Charge and shape at a helical site on a tail protein

The helical site considered here, on a tail protein, mixes two kinds of chemistry. Nonpolar and aromatic side chains lie near a run of acidic ones, so a binder must cover a greasy surface without stranding charges that would otherwise be solvated by water. The starting binder is a helical miniprotein of 66 residues. All structures here are computed, and each effect on binding is a judgement drawn from a model's assessment of the predicted interface, not a measurement.

The target sequence, possibly a single domain of the protein, is: MALFARTTVETVDFYSEMDPDVTVREVPVDENDPKKGTKKLKDIADGASRFKIGPLDVFLMAHIYDNASKLSGKQGSEEVGIETRMNATNIDAVRFGLRGLPDGFRNRQGQEIKYEVEKRSVNGREYTAVKDSVIDTLGLRLIAEMAEAIKELSEVSADEEKNSASA

The starting binder sequence is: NARLREYFRFVGYGALRRLAETGDAEAVFRDFEREYAEAARRFPGEEEEIERLYERFLRRLEAYAQ

Co-folded model of the target and the binder:
């Protein structure tokens, strides 16, 4: 696995569905097979807020899910416990996967929010983590949307390797 | 279905962690293979997404076991 590990320095653009300059369309995954469902396409207008996100390596993802499994594991699979665990993994995915803020990103009071990070050691590996002060500006809906994109980005790299070789 | 995706992330990353900790690939794969039937029971009507998610993590387990 080490030969094909995805690096944490990769970044891609992320645009939120809540952005008025982003138009979301649902299109078929396969026009010839409706059972495969639909996917979302985002049409990006000038002025859309551009975040930068990147993948988490497998060791960090496993750590995130291990920690979250302990939050409500003793309560069984109650729906409330599941949401608590989902919120925890979403916040952590953004903490380690948010790689940049839009230019001039501001809170509701008009104050500019700067991209600020800190170093964190996780099981002997050093990672860059976004500070809580930045996370706190995003709100749970944006965090959940962004986290899903980060989690998918972290998992799709295995699918890309399938097209090249079995390793 | 966000809950289905998270279910597989919890079980899939759990399997990857156990593989790294124990090195017992046969036990880990056996336990993970049962997750397909369990997911179908928990999330009826989601069979195509269940298969996609199961195969995604199975391929990662296979690659990591090398």
């Amino acid at each position: 696995m080490a030969l094909f590990a995805r690096t944490t320095v990769e970044t891609v653009d992320f645009y939120s569905e809540m952005d008025p300059d982003v138009t979301v369309r649902e299109v078929p995954v396969d026009e010839n097979d409706p059972k495969k469902g639909t996917k979302k396409l985002k049409d990006i207008a000038d002025g859309a807020s551009r975040f930068k996100i990147g993948p988490l390596d497998v060791f960090l993802m496993a750590h995130i899910y291990d920690n979250a499994s302990k939050l409500s594991g003793k309560q069984g699979s109650e729906e409330v416990g599941i949401e608590t665990r989902m919120n925890a993994t979403n916040i952590d995915a953004v903490r380690f996967g948010l790689r940049g803020l839009p230019d001039g990103f501001r809170n509701r009071q008009g104050q500019e929010i700067k991209y600020e990070v800190e170093k964190r050691s996780v099981n002997g590996r050093e990672y860059t983590a976004v500070k809580d002060s930045v996370i706190d500006t995003l709100g749970l809906r944006l965090i959940a949307e962004m986290a899903e994109a980060i989690k998918e980005l972290s998992e799709v790299s295995a699918d890309e390797e399938k097209n090249s070789a079995s390793a | 279905n966000a809950r289905l995706r998270e279910y597989f992330r919890f079980v899939g990353y759990g399997a990857l962690r156990r593989l790294a900790e124990t090195g017992d690939a046969e036990a880990v794969f056996r336990d993970f293979e049962r997750e397909y039937a369990e997911a179908a029971r928990r999330f009826p009507g989601e069979e195509e997404e269940i298969e996609r998610l199961y195969e995604r993590f199975l391929r990662r387990l296979e690659a990591y076991a090398q």

In the starting model, the binder's first helix lays Phe10 and Tyr13 against the target surface around Tyr65, while the binder's Arg5, Arg9 and, from the third helix, Arg56 pair with target glutamates. Each trial mutates the parent sequence, meaning the best binder so far, and is compared with it.

The first trial, Tyr13Leu/Arg56Trp, ranks far worse than the parent sequence. Tyr13 lies against the target's Met61, Ala62 and Tyr65 and hydrogen-bonds to Glu155, whereas leucine reaches only Met61 and Tyr65. Tryptophan at binder position 56 touches the target's Glu155 and hydrogen-bonds to Asp159, but gives up the arginine's salt bridges to Glu152 and Glu155. Either mutation could be responsible, and neither is kept.

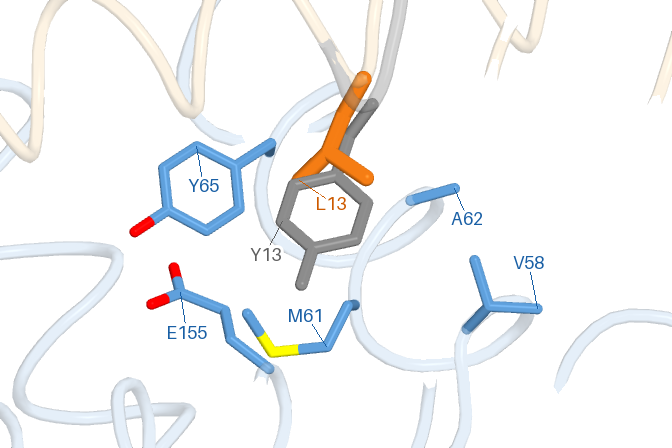
Tyr13Leu beside the target's Met61, Ala62, Tyr65 and Glu155, with the old side chain in gray, the new one in orange and target residues in blue. The close-ups each come from a single predicted structure, whose polar contacts are dashed; a bond that most other predictions lack is treated as absent in the text.

Phe10Gln, in the first helix, gives a predicted loss. The phenylalanine ring rests among the target's Tyr65, Ala68, Ser69 and Arg85, and glutamine retains only Tyr65. A flexible polar amide is probably a poor substitute for a broad nonpolar face here, and Phe10 stays.

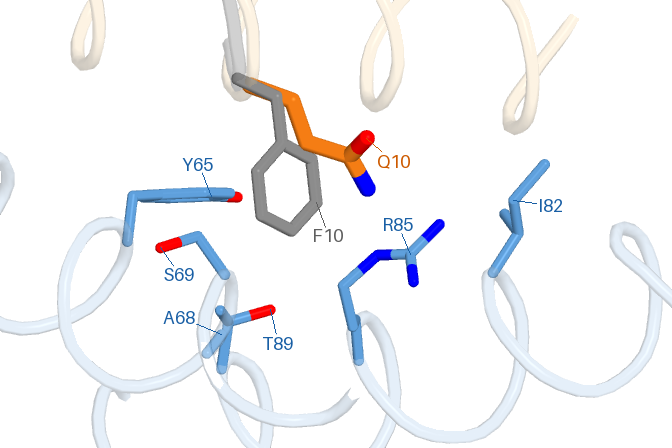
Phe10Gln among the target's Tyr65, Ala68, Ser69 and Arg85.

Tyr7Phe is expected to help and enters the parent sequence. Neither residue at this first-helix position makes a lasting contact with the target, so the contacts do not explain the gain. Removing the hydroxyl may suit the binder's own packing, but that is conjecture.

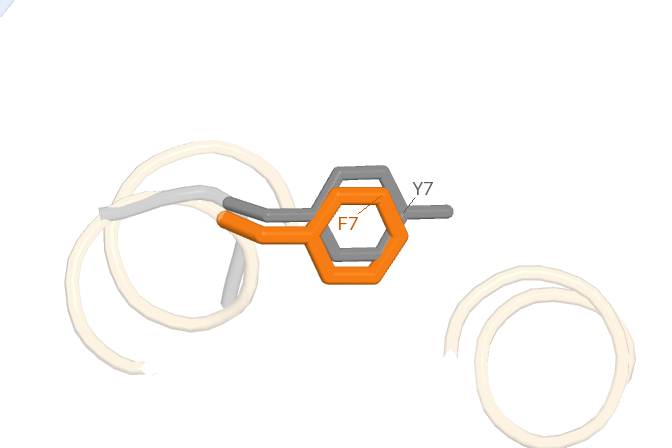
Tyr7Phe, with no target residue near enough to be drawn.

With Glu6Lys/Arg59Glu the predicted loss is large, and the model can no longer place the binder with confidence. In the parent sequence, Glu6 hydrogen-bonds to the target's Tyr65 and Thr89, leans on Met86 and forms a salt bridge with Lys151, while the binder's Arg59 has no stable partner. A lysine facing Lys151 is a plausible cause, although the paired charge reversals cannot be separated. Both are discarded.

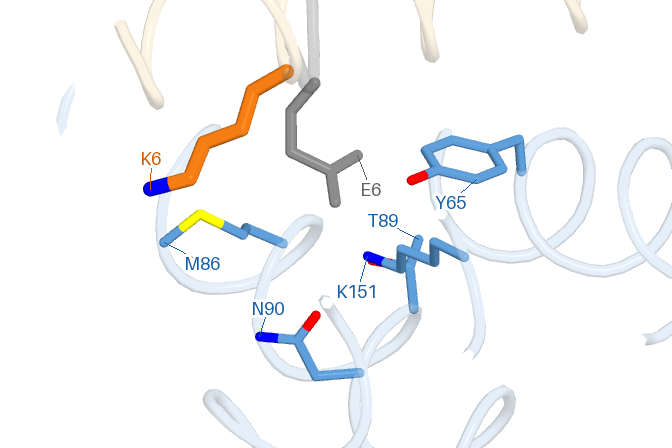
Glu6Lys near the target's Tyr65, Met86, Thr89 and Lys151.

Arg17Ala/Arg59Trp also ranks far worse and is dropped. Alanine at binder position 17 still touches the target's Asp66 but cannot form the arginine's salt bridge, and the tryptophan finds a new contact with the target's Lys162. Elsewhere, the binder's Glu21 comes close to the like charge of Asp66, and its Arg56 trades the target's Glu152 and Glu160 for Asp159. The loss cannot be assigned to one mutation.

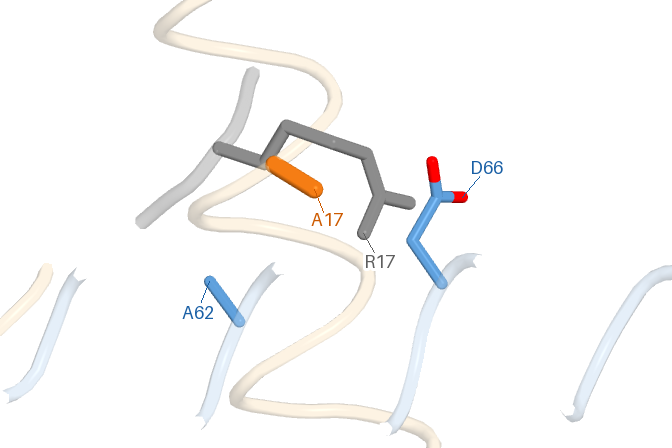
Arg17Ala beside the target's Ala62 and Asp66.

Arg17Ile leaves the ranking about where it was, so the parent sequence stands. Isoleucine abandons the target's Asp66 and settles against Ala62. The salt bridge thus appears dispensable, at least when a nonpolar contact replaces it, and its removal alone is unlikely to explain the preceding result.

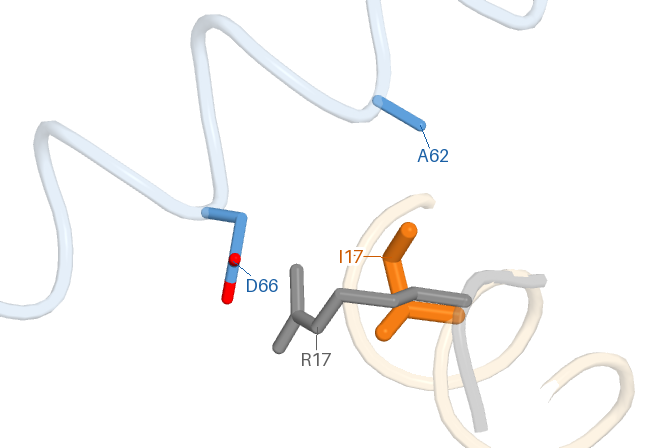
Arg17Ile with the target's Ala62 and Asp66.

Tyr13Phe is expected to hurt considerably. The ring keeps the target's Met61, Ala62 and Tyr65 and adds Val58, but loses both its contact and its hydrogen bond with Glu155; the binder's Tyr64 also leaves Val58. Since only a hydroxyl has been removed, that polar tip seems to matter in this parent sequence, which retains Tyr13.

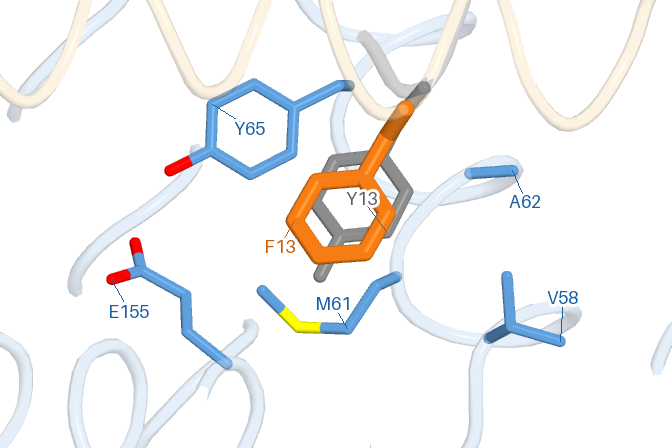
Tyr13Phe amid the target's Val58, Met61, Ala62, Tyr65 and Glu155.

Arg60Ile/Ala63Arg, in the third helix, brings a predicted gain, and both mutations are carried forward. Arg60 only grazes the target, whereas isoleucine sits against its Ala158 and Asp159. Where Ala63 has no regular contact, arginine hydrogen-bonds to the backbone of the target's Asp159 and lies along Glu161 and Lys162. The binder's Arg56 and Arg59 also engage Asp159, although its Arg9 loses Glu152 and its Tyr13 loses Glu155. Wider coverage of this end of the target helix probably outweighs those losses, but the credit belongs to the pair.

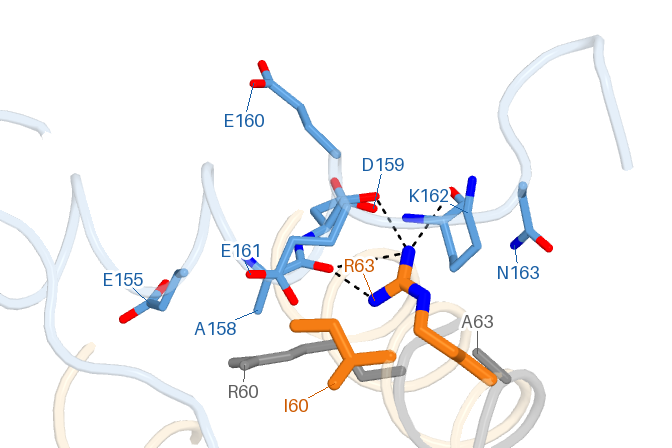
Arg60Ile/Ala63Arg facing the target's Ala158, Asp159, Glu161 and Lys162.

Tyr64Met makes no appreciable difference to the ranking and is not adopted. Methionine covers the target's Val58 and Phe59 as tyrosine does, which suggests that this patch accepts nonpolar bulk with or without a ring.

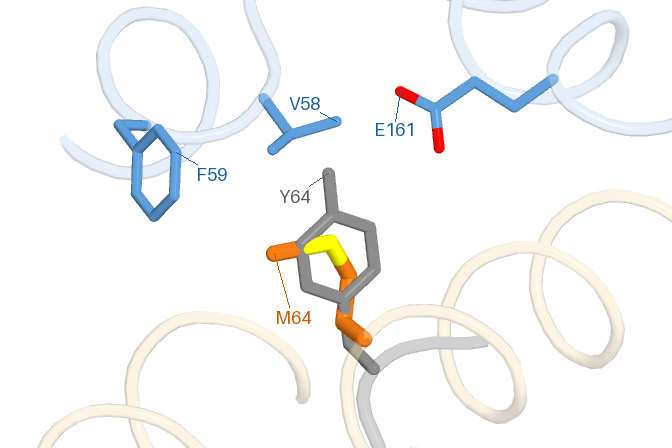
Tyr64Met next to the target's Val58 and Phe59.

Arg5Gln/Arg9Tyr ranks far below the parent sequence and is set aside. Glutamine exchanges a salt bridge with the target's Glu148 for a hydrogen bond to Glu152. Tyrosine keeps Arg9's contacts with the target's Tyr65, Lys151 and Glu155, but offers a hydrogen bond to Glu155 in place of salt bridges to Glu148 and Glu155. Removing positive charge from so acidic a surface is the likely cost, with each mutation's share unresolved by this trial.

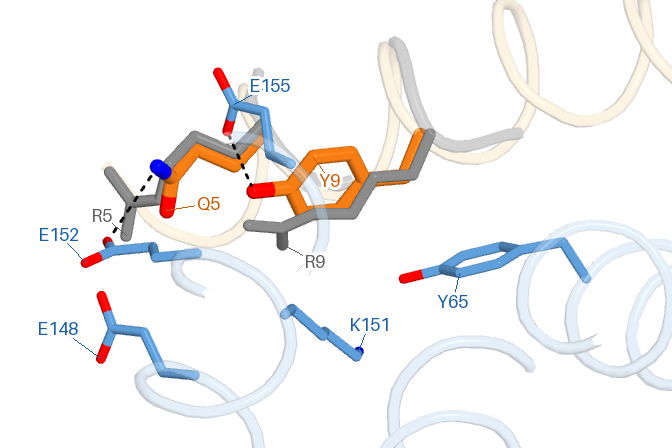
Arg5Gln/Arg9Tyr opposite the target's Glu148, Lys151, Glu152 and Glu155.

Glu48Met is predicted to be roughly neutral. This third-helix position has no persistent contact with the target as either residue, consistent with its indifference to the loss of charge. The parent sequence keeps Glu48.

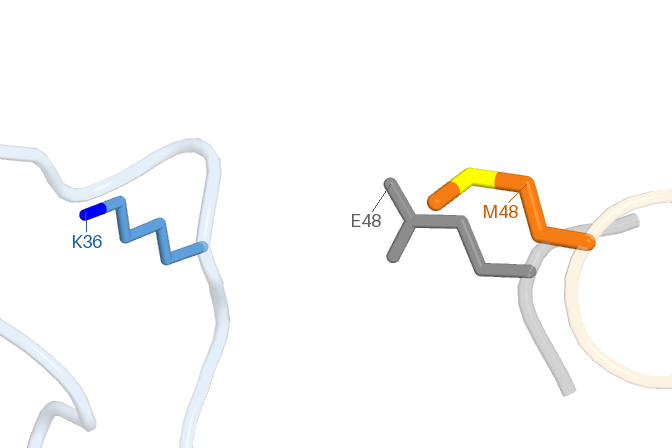
Glu48Met with the target's Lys36.

For Arg63Val the prediction is a loss, and arginine is retained. Valine makes none of the arginine's contacts with the target's Asp159, Glu161 and Lys162. Its short reach may contribute, as may the low helix propensity of a β-branched residue.

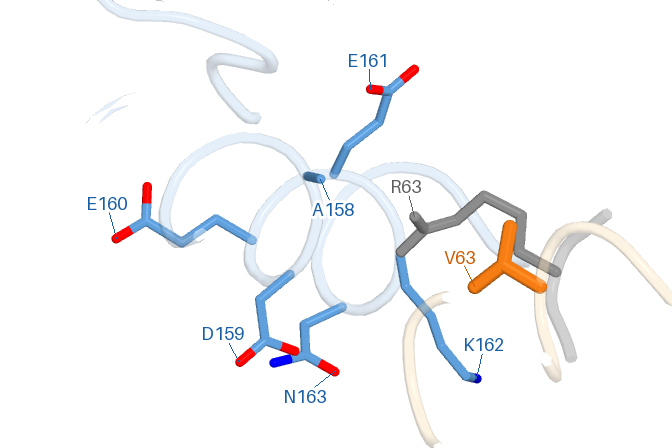
Arg63Val near the target's Asp159, Glu161 and Lys162.

Tyr13Met ranks worse and is not kept. Methionine touches the same target residues as tyrosine, namely Met61, Ala62 and Tyr65, so the contacts alone give no reason. Because Tyr13 no longer hydrogen-bonds to the target's Glu155 in this parent sequence, that bond cannot be its whole value. Taken with the phenylalanine result, this suggests that the site prefers the complete tyrosine side chain, ring and hydroxyl together.

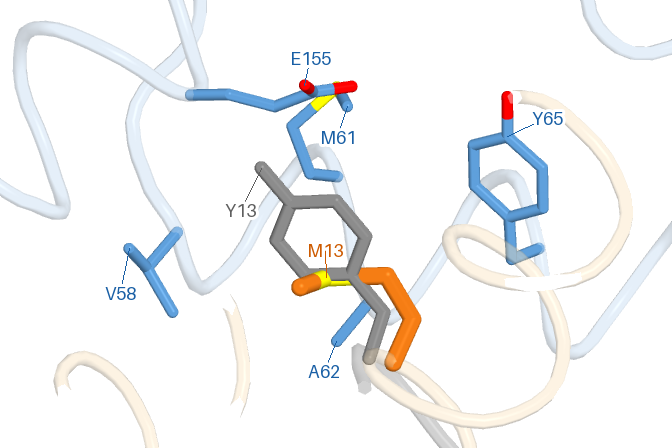
Tyr13Met against the target's Met61, Ala62 and Tyr65.

Arg63His ranks about level with the parent sequence, which is left unchanged. Histidine merely brushes the target's Glu161 and lacks the backbone hydrogen bond to Asp159. The arginine's contacts therefore seem inessential, and the valine result may owe more to branching or nonpolar character than to their loss.

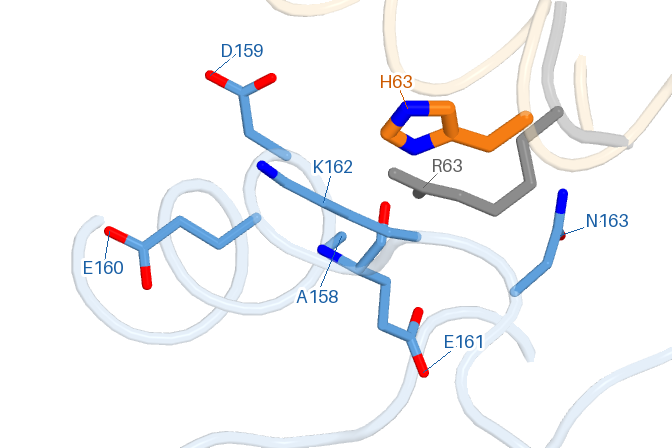
Arg63His near the target's Asp159, Glu161 and Lys162.

Arg9Tyr on its own produces a large predicted loss and is rejected. Tyrosine again keeps the neighbouring contacts and hydrogen-bonds to the target's Glu155, but the salt bridges to Glu148 and Glu155 disappear, and the binder's Arg56 and Phe57 lose Glu152 and Glu155, respectively. A positive charge appears valuable here despite the nearby target Lys151. This mutation suffices to account for the earlier result with Arg5Gln, whose own effect remains unknown.

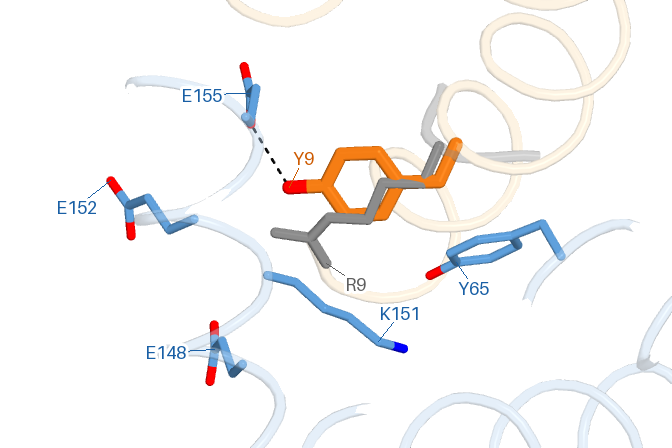
Arg9Tyr among the target's Tyr65, Glu148, Lys151 and Glu155.

Arg5Lys/Tyr13Ile is expected to hurt badly, and neither mutation is retained. Lysine preserves the salt bridge to the target's Glu148, though not the arginine's close packing, and isoleucine still meets Met61, Ala62 and Tyr65. The binder's Arg56 also fits less closely against the target's Glu155 and Asp159. The outcome agrees with the other replacements of Tyr13, but lysine may share the cost.

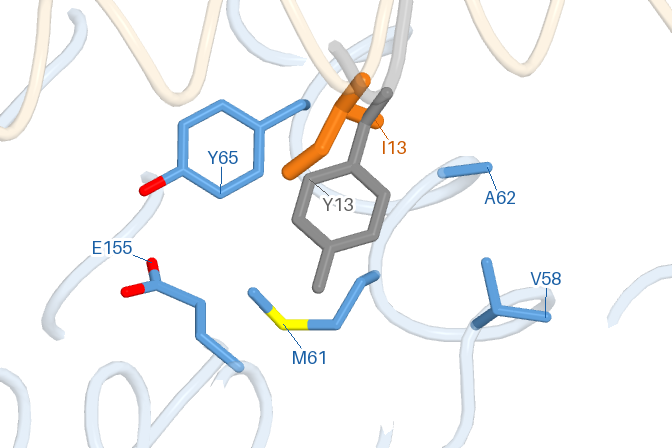
Tyr13Ile beside the target's Met61, Ala62 and Tyr65.

Phe10His/Tyr13His ranks far worse and is likewise discarded. His10 keeps the target's Tyr65 and Arg85 but loses Ala68 and Ser69, while His13 keeps Met61 and Tyr65 but loses Ala62. The smaller, more polar rings seem to cover this surface poorly, although their separate effects are unknown.

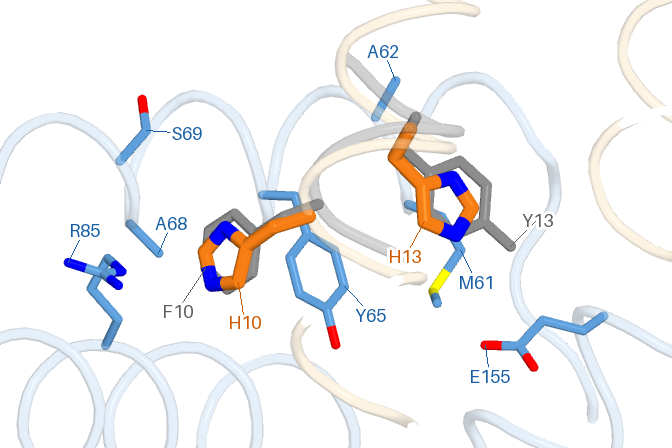
Phe10His/Tyr13His around the target's Met61, Ala62, Tyr65, Ala68, Ser69 and Arg85.

The best design overall carries Tyr7Phe/Arg60Ile/Ala63Arg. It ranks far better than the starting binder, and its interface is predicted with confidence.

Its sequence is: NARLREFFRFVGYGALRRLAETGDAEAVFRDFEREYAEAARRFPGEEEEIERLYERFLRILERYAQ

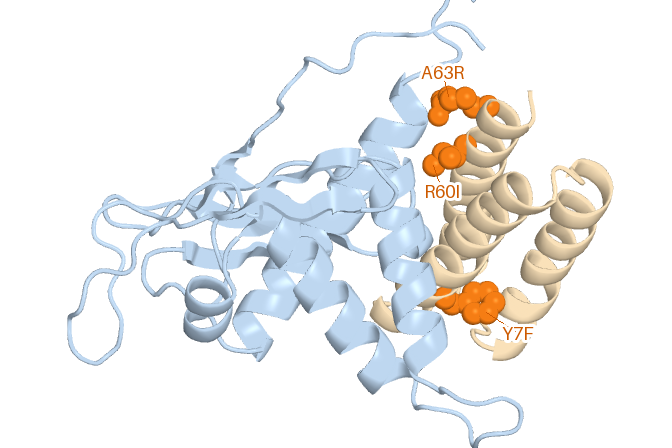
The whole final complex, with the target in pale blue, the binder in pale orange and the side chains that differ from the start as orange spheres.

The predictions favor a binder that covers the target surface around Tyr65 with phenylalanine at position 10 and tyrosine at 13, and that meets Glu148 and Glu155 with arginine at 9. They also support keeping the binder's Glu6 opposite the target's Lys151, and its Arg5 and Arg56 opposite the glutamates, though these were altered only alongside other mutations. Isoleucine at binder position 60 with arginine at 63 is favored near the target's Asp159, as is phenylalanine at 7, away from direct contact. There is latitude for isoleucine at 17, methionine at 48 or 64, and histidine at 63. The changes expected to weaken binding, and so to be avoided, are replacing Tyr13, putting a smaller polar residue at 10, exchanging the charge at 9 for tyrosine, placing valine at 63, and reversing the charges at 6 and 59 together.